Engineer: The target is the antitoxin VapB from Alphaproteobacteria, possibly a single domain of it. Its site is a largely hydrophobic helical surface bordered by loops, and the binder is a 94-residue minibinder.

Target sequence: MAVTSFEVDQHTAEAISELRGLFGVKTNAAVIRRALALAQVISREAAADHTITVSGRAEPVRIVLNG

Starting binder: SAEAFIRLLKMVLILWRYLARDVDRSIAKLEREIAEAAEAGDERRARRLARRLRGTRALKREWERMARGLDPVFRRLARAAGVEHLIEEYDASS

Modelled complex:
Amino acid sequence: MAVTSFEVDQHTAEAISELRGLFGVKTNAAVIRRALALAQVISREAAADHTITVSGRAEPVRIVLNG
Amino acid sequence: SAEAFIRLLKMVLILWRYLARDVDRSIAKLEREIAEAAEAGDERRARRLARRLRGTRALKREWERMARGLDPVFRRLARAAGVEHLIEEYDASS
């Protein structure tokens, strides 16, 4: 995957900073990787079996999507 | 907690929304630079910038696709968990 750099504004920088804390990572690149991974997992899992597993904890949390 | 997880999804969606705006500015700049290079007859520079523009557009499309996939899941979870104020916060960030 090619790396593309671009300028981010204050709103984006603040969102990255907050997510850095929530993900427990040290770099902006790690925030982007975790956010991409999370989005891909949730989109795939929601489409396939209507459940979502939350990672990043000692034990996974499964959330069932009924409706 | 379910609310904490749903708040995390909200922040990821907000991040994608803001990144898409940032990328739009970069796209506009690249388009101007390509036009300037073409007017100057600098075809090597114009081609280099065009490749970067194509890559930047592809990245934006990928992020938009991910946001479209995650958005309905976030909304459904927020409603099911009774935290619809998170939906209001997300919509207000647009």
């Amino acid at each position: 995957m090619a790396v593309t750099s671009f300028e981010v504004d204050q709103h984006t920088a603040e969102a990255i900073s907050e997510l850095r804390g929530l993900f427990g990572v040290k770099t902006n690149a790690a925030v982007i990787r975790r956010a991409l991974a999370l989005a891909q997992v949730i989109s795939r899992e929601a489409a396939a079996d209507h459940t979502i597993t939350v990672s990043g904890r000692a034990e996974p949390v499964r959330i069932v999507l009924n409706g | 907690s379910a609310e904490a997880f749903i708040r995390l999804l909200k922040m990821v969606l907000i991040l994608w929304r803001y990144l898409a705006r940032d990328v739009d500015r970069s796209i506009a700049k690249l388009e101007r630079e390509i036009a300037e290079a073409a007017e100057a007859g600098d075809e090597r520079r114009a081609r280099r910038l065009a490749r970067r523009l194509r890559g930047t557009r592809a990245l934006k499309r990928e992020w938009e696709r991910m946001a479209r996939g995650l958005d309905p899941v976030f909304r459904r979870l927020a409603r099911a968990a009774g935290v619809e104020h998170l939906i209001e916060e997300y919509d207000a960030s647009s």

Analyst: The structures and outcomes here are all computational predictions, and none has been measured. Each round edits the binder and is compared with the best design so far.

Engineer: The first round changes tryptophan 16 to phenylalanine. Trp16, in the binder's first helix, rests on target Ala35 and Leu36. What happens?

Analyst: The design ranks far higher, and the edit is kept. Phe16 holds both contacts and adds target Ala39, although a few contacts elsewhere are lost. The smaller ring probably fits this helical patch more closely.

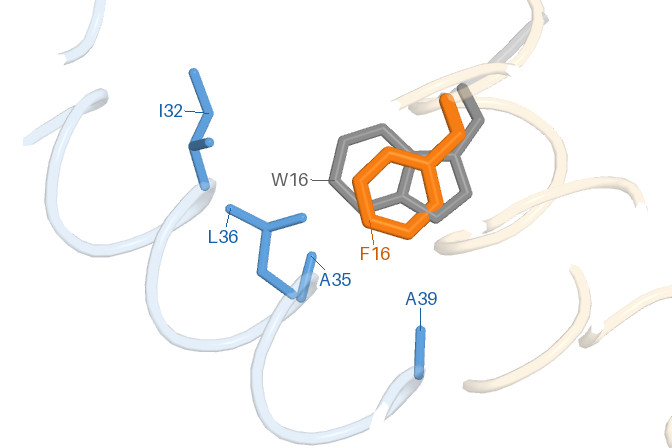
Tryptophan 16 to phenylalanine, with the old side chain gray, the new one orange, and target Ile32, Ala35, Leu36 and Ala39 blue. These views use one predicted model apiece and draw its polar contacts as dashes; some don't hold up in repeat predictions, and the text doesn't count them.

Engineer: What about phenylalanine 16 to methionine, aspartate 22 to phenylalanine and serine 26 to isoleucine, all in that helix? Phe16 covers the patch just described. Asp22 touches target Val8 and hydrogen-bonds to Thr12 and the Asp9 backbone, while Ser26 grazes target Phe6.

Analyst: This ranks far lower, with no reliable predicted complex. Losing the ring or the hydrogen bonds could be responsible, but the edits cannot be separated.

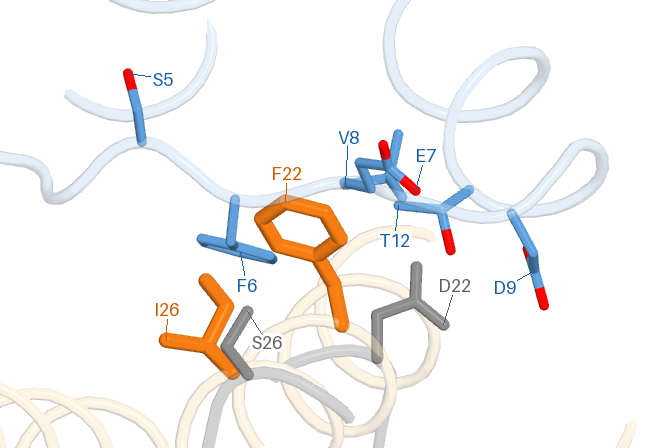
Aspartate 22 to phenylalanine and serine 26 to isoleucine, overlaid on the earlier pose near target Phe6, Val8, Asp9 and Thr12.

Engineer: And phenylalanine 5 to isoleucine? Early in the first helix, Phe5 lies against target Leu38 and Ile42.

Analyst: It ranks far lower. Ile5 meets target Val54 and Val61 instead, and binder Met66 loses target Ala39. The shorter, branched side chain seems unable to fill the ring's place.

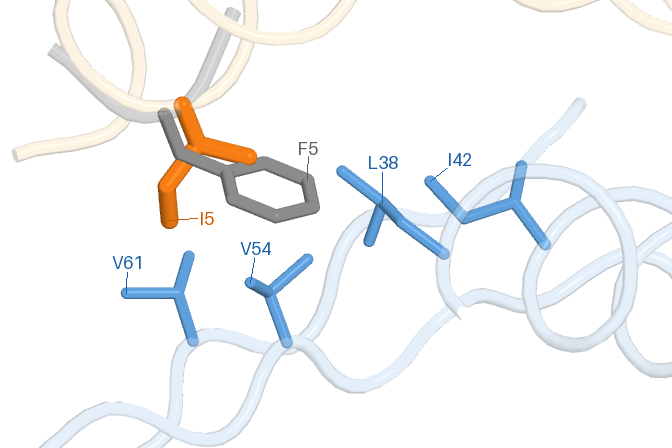
Phenylalanine 5 to isoleucine, with target Leu38, Ile42, Val54 and Val61.

Engineer: In the binder's second helix, Glu62 touches target Met1. How does glutamate 62 to isoleucine fare?

Analyst: Its rank is far lower, and the binder cannot be placed with confidence. That old contact does little to explain so large a drop.

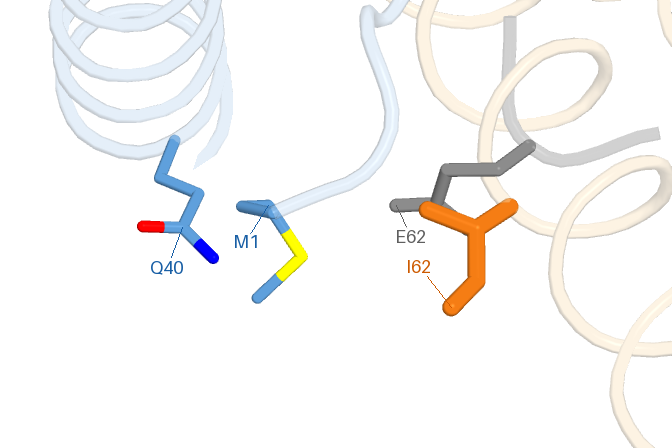
Glutamate 62 to isoleucine, near target Met1 and Gln40.

Engineer: Next is tyrosine 18 to arginine, where the first helix meets target His11 and Thr12.

Analyst: That variant ranks lower. Arg18 reaches the same residues, so a flat ring may simply cover them better than a flexible, charged chain.

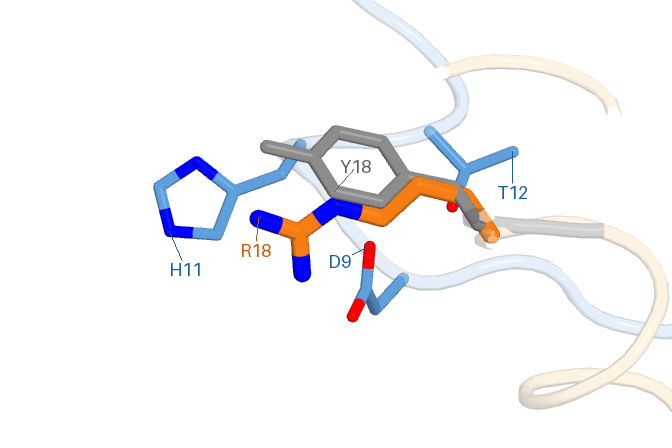
Tyrosine 18 to arginine, beside target Asp9, His11 and Thr12.

Engineer: Binder Asp22 makes its hydrogen bonds close to the like charge of target Asp9. What does aspartate 22 to tyrosine do?

Analyst: It puts the design far lower, without a dependable pose. Any relief from repulsion is probably outweighed by losing a small hydrogen-bond acceptor.

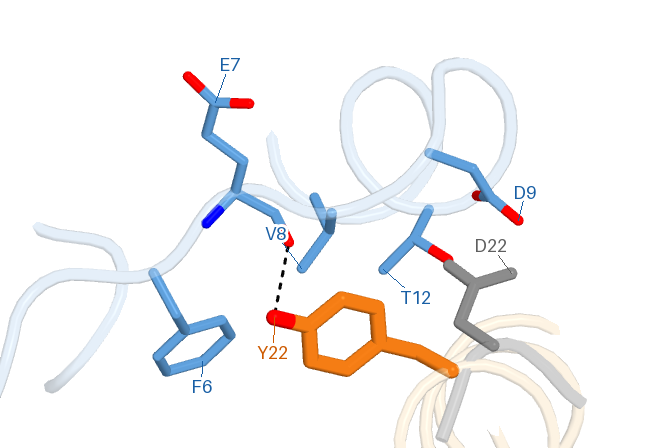
Aspartate 22 to tyrosine, with target Phe6, Val8, Asp9 and Thr12.

Engineer: How about threonine 56 to asparagine? Thr56, in the second helix, only brushes target Thr4.

Analyst: This ranks higher and is carried forward alongside Phe16. Asn56 lightly touches target Ser5 and Phe6. Its amide may suit that loop, though such faint contacts leave the reason uncertain.

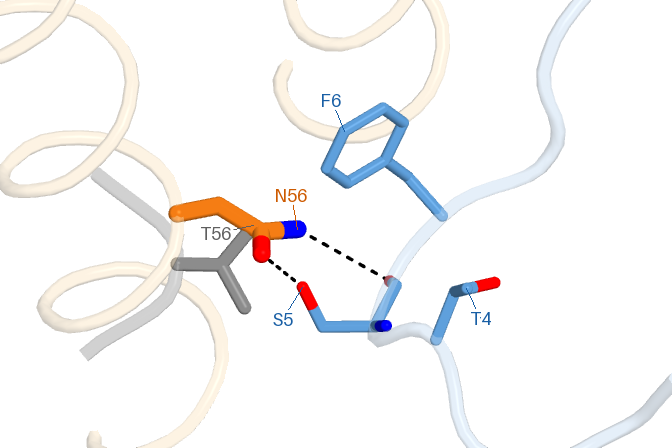
Threonine 56 to asparagine, beside target Thr4, Ser5 and Phe6.

Engineer: Farther along that helix, Leu77 sits against target Val54 and Ile63. What comes of leucine 77 to proline?

Analyst: The design ranks lower. Pro77 has no lasting contact with the target, and binder Arg21 loses a salt bridge to target Asp9. Proline removes hydrophobic bulk and may also distort the helix.

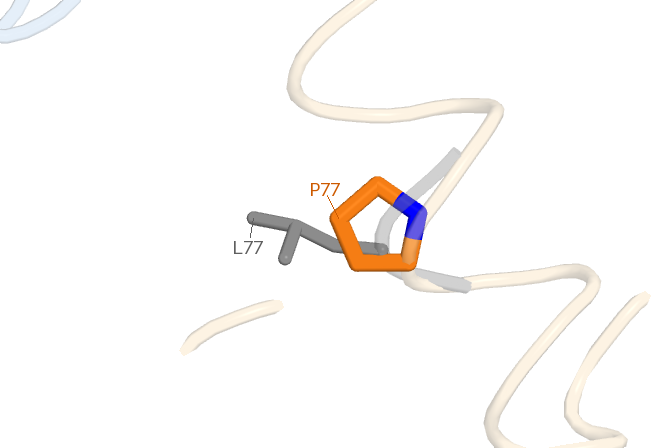
Leucine 77 to proline, with the old binder overlaid on the new pose and no target residue near enough to draw.

Engineer: Suppose the edit is aspartate 22 to threonine. Asp22 now touches target Phe6 and Val8, with its hydrogen bonds intact.

Analyst: That ranks far lower, and no trustworthy arrangement emerges. Being small and polar is apparently insufficient, which suggests that the carboxylate's geometry matters.

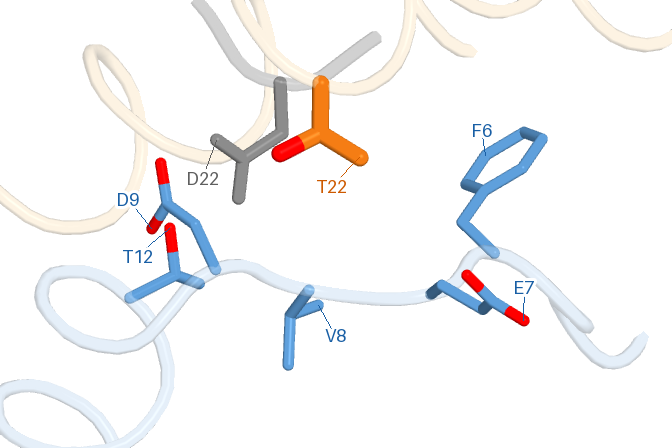
Aspartate 22 to threonine, near target Phe6, Val8, Asp9 and Thr12.

Engineer: What about alanine 2 to valine? At the start of the first helix, Ala2 makes no consistent target contact.

Analyst: The rank is about the same, so Ala2 stays. Val2 just skims target Val61 and Ile63, probably too peripherally to matter.

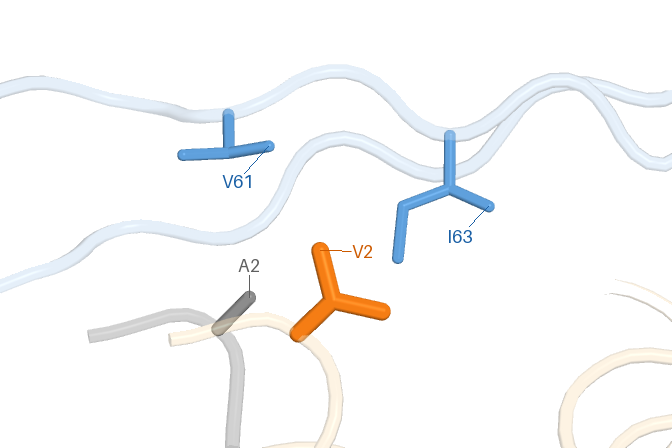
Alanine 2 to valine, with target Val61 and Ile63.

Engineer: This round combines leucine 8 to histidine, arginine 21 to tyrosine and aspartate 22 to valine in the first helix. Leu8 nestles against target Leu22, Phe23 and Leu38, Arg21 pairs with target Asp9, and Asp22 supplies its hydrogen bonds.

Analyst: Together they rank far lower, leaving the pose unresolved. Histidine brings polarity to a greasy patch, and the other edits remove polar partners. None is isolated, though the result fits the other replacements of Asp22.

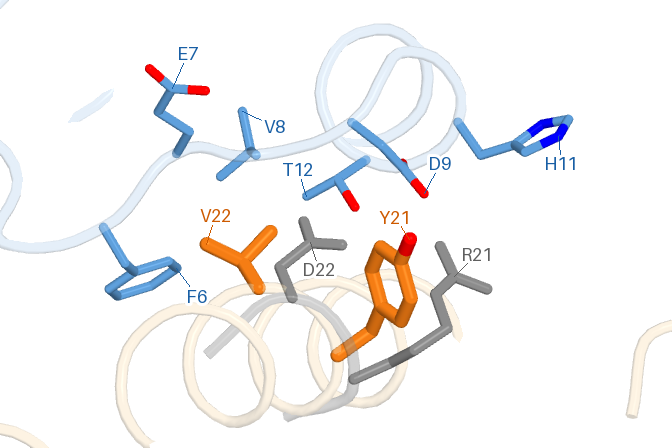
Aspartate 22 to valine and arginine 21 to tyrosine, overlaid on the earlier pose near target Val8, Asp9, His11 and Thr12.

Engineer: And leucine 70 to methionine, where the second helix covers target Ala39 and Ile42?

Analyst: It ranks about level and is not adopted. Met70 covers the same residues, so either hydrophobic chain seems adequate.

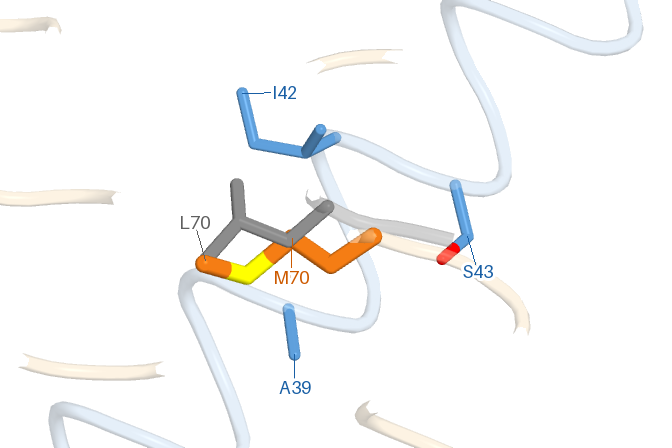
Leucine 70 to methionine, beside target Ala39, Ile42 and Ser43.

Engineer: Arg52, also in the second helix, grazes target Ser5. What follows from arginine 52 to glutamine?

Analyst: The ranking is essentially unchanged, and Arg52 remains. Gln52 makes no stable contact, suggesting that the light touch contributes little.

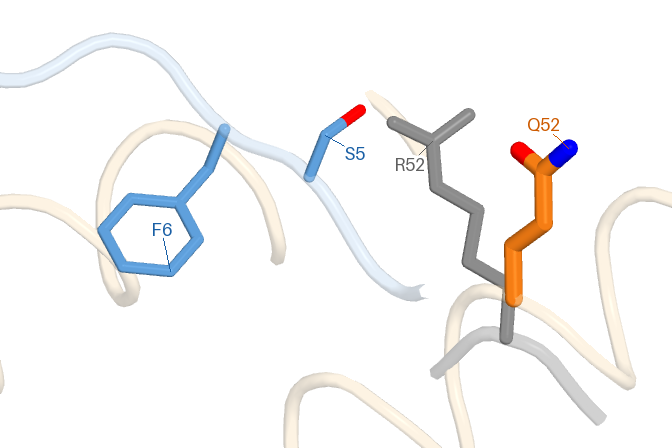
Arginine 52 to glutamine, near target Ser5 and Phe6.

Engineer: Phenylalanine 5 to isoleucine comes up again, now with binder Asn56 present. Phe5 still rests on target Leu38 and Ile42.

Analyst: Once more it ranks far lower. This time Ile5 touches target Ile63. In both versions it leaves the ring's partners, which supports a need for reach or shape here.

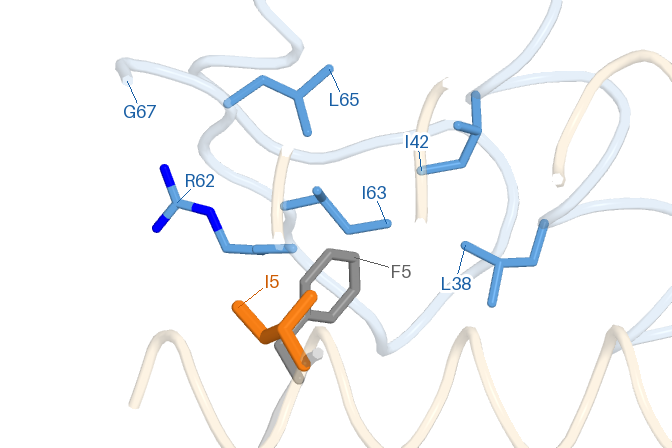
Phenylalanine 5 to isoleucine, with target Leu38, Ile42, Ile63 and Leu65.

Engineer: How does valine 23 to arginine do? Val23, in the first helix, leans on target Phe6.

Analyst: It ranks far lower, with no convincing placement on the target. A long, charged side chain is probably hard to accommodate against that ring.

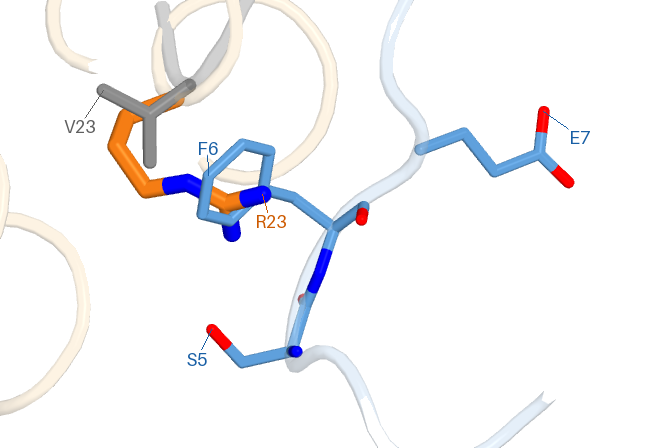
Valine 23 to arginine, overlaid on the earlier pose beside target Ser5, Phe6 and Glu7.

Engineer: What of phenylalanine 16 to leucine, over target Ala35, Leu36 and Ala39?

Analyst: The variant ranks far lower, and its pose is uncertain. Since phenylalanine also outranks tryptophan, the patch appears to prefer an aromatic ring of moderate size.

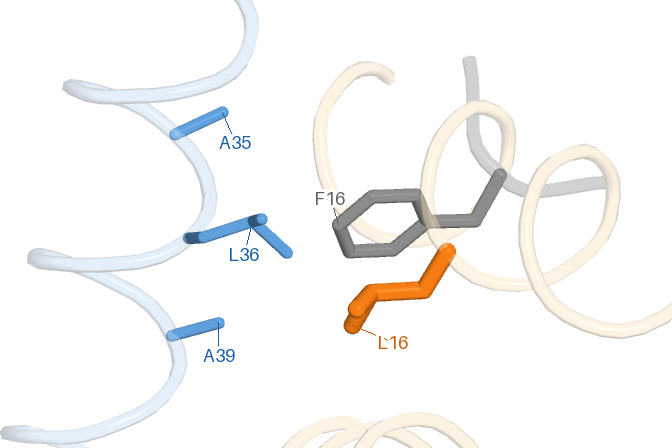
Phenylalanine 16 to leucine, with target Ala35, Leu36 and Ala39.

Engineer: In the second helix, Trp63 contacts target Phe6. What happens with tryptophan 63 to isoleucine?

Analyst: It ranks higher, giving a new best design so far. Binder Ile63 only brushes target Leu36, but binder Met11, Leu15 and Leu19 pick up target Leu22, Ala15 and Ile32, respectively. Binder Phe5 loses target Leu38, and binder Leu8 loses target Leu22. Removing the bulky ring may let the first helix settle differently.

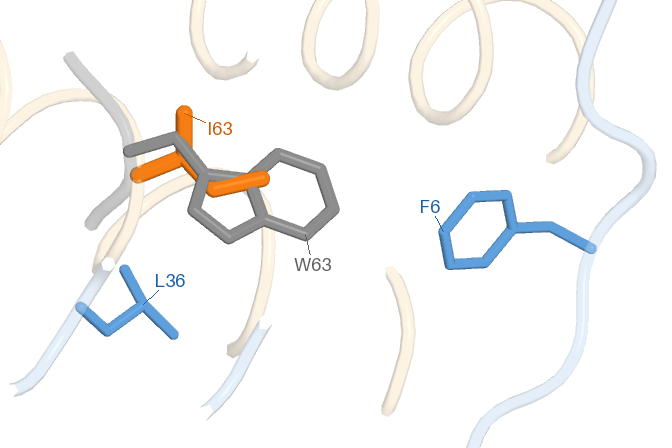
Tryptophan 63 to isoleucine, near target Phe6 and Leu36.

Engineer: Now take methionine 11 to leucine, valine 23 to leucine and methionine 66 to arginine. In the first helix, Met11 touches target Glu18, Leu19 and Leu22, and Val23 touches target Phe6. In the second, Met66 spans target Leu36, Ala39 and Gln40.

Analyst: The combination ranks higher and is kept. Leu11 retains target Glu18 and Leu19, while Leu23 and Arg66 keep their predecessors' partners. Leucine favors helices more than valine does, and arginine's long stem can pack as methionine does, but no single edit can take the credit.

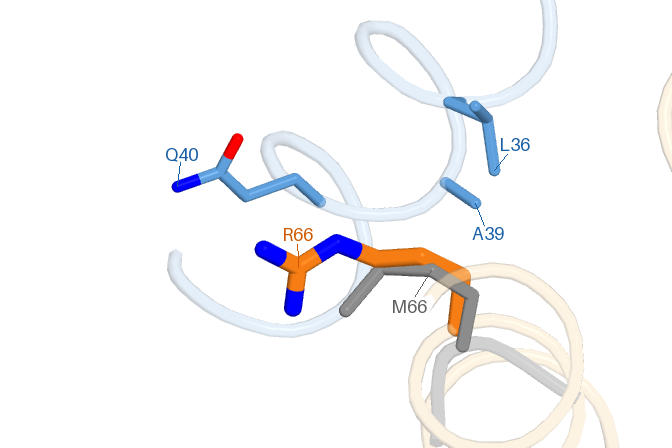
Methionine 66 to arginine, beside target Leu36, Ala39 and Gln40.

Engineer: Which design is best overall?

Analyst: That one, which ranks far higher than the start and has a confidently predicted interface. It carries Leu11, Phe16, Leu23, Asn56, Ile63 and Arg66.

Final binder: SAEAFIRLLKLVLILFRYLARDLDRSIAKLEREIAEAAEAGDERRARRLARRLRGNRALKREIERRARGLDPVFRRLARAAGVEHLIEEYDASS

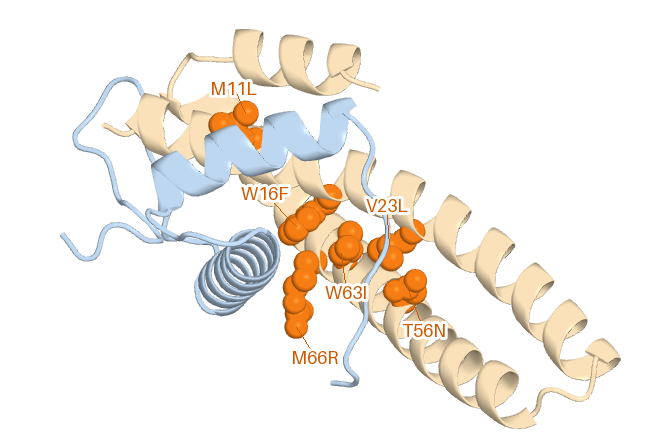
The whole final complex, with the target pale blue, the binder pale orange and side chains that differ from the start as orange spheres.

Engineer: So what does this target want from a binder?

Analyst: The predictions favor a hydrophobic face on the binder's first helix, formed by Phe5, Leu8, Leu9, Leu11, Val12, Leu15 and Phe16. Among the residues tried, phenylalanine is preferred at 5 and 16, and tyrosine at 18. Binder Leu19, Leu23 and Leu59 gather around target Phe6. Nearby, binder Asp22 hydrogen-bonds to target Thr12 and the Asp9 backbone, and every variant replacing it ranks far lower.

On the second helix, the favored design packs with Arg66, Leu70 and Val73, has isoleucine in place of tryptophan at 63, and uses Asn56 to hydrogen-bond to target Thr4. Binder positions 2, 52 and 70 tolerate the edits tried. The predictions argue against trading the rings at 5, 16 and 18 for nonaromatic chains, and against arginine at 23, isoleucine at 62 or proline at 77.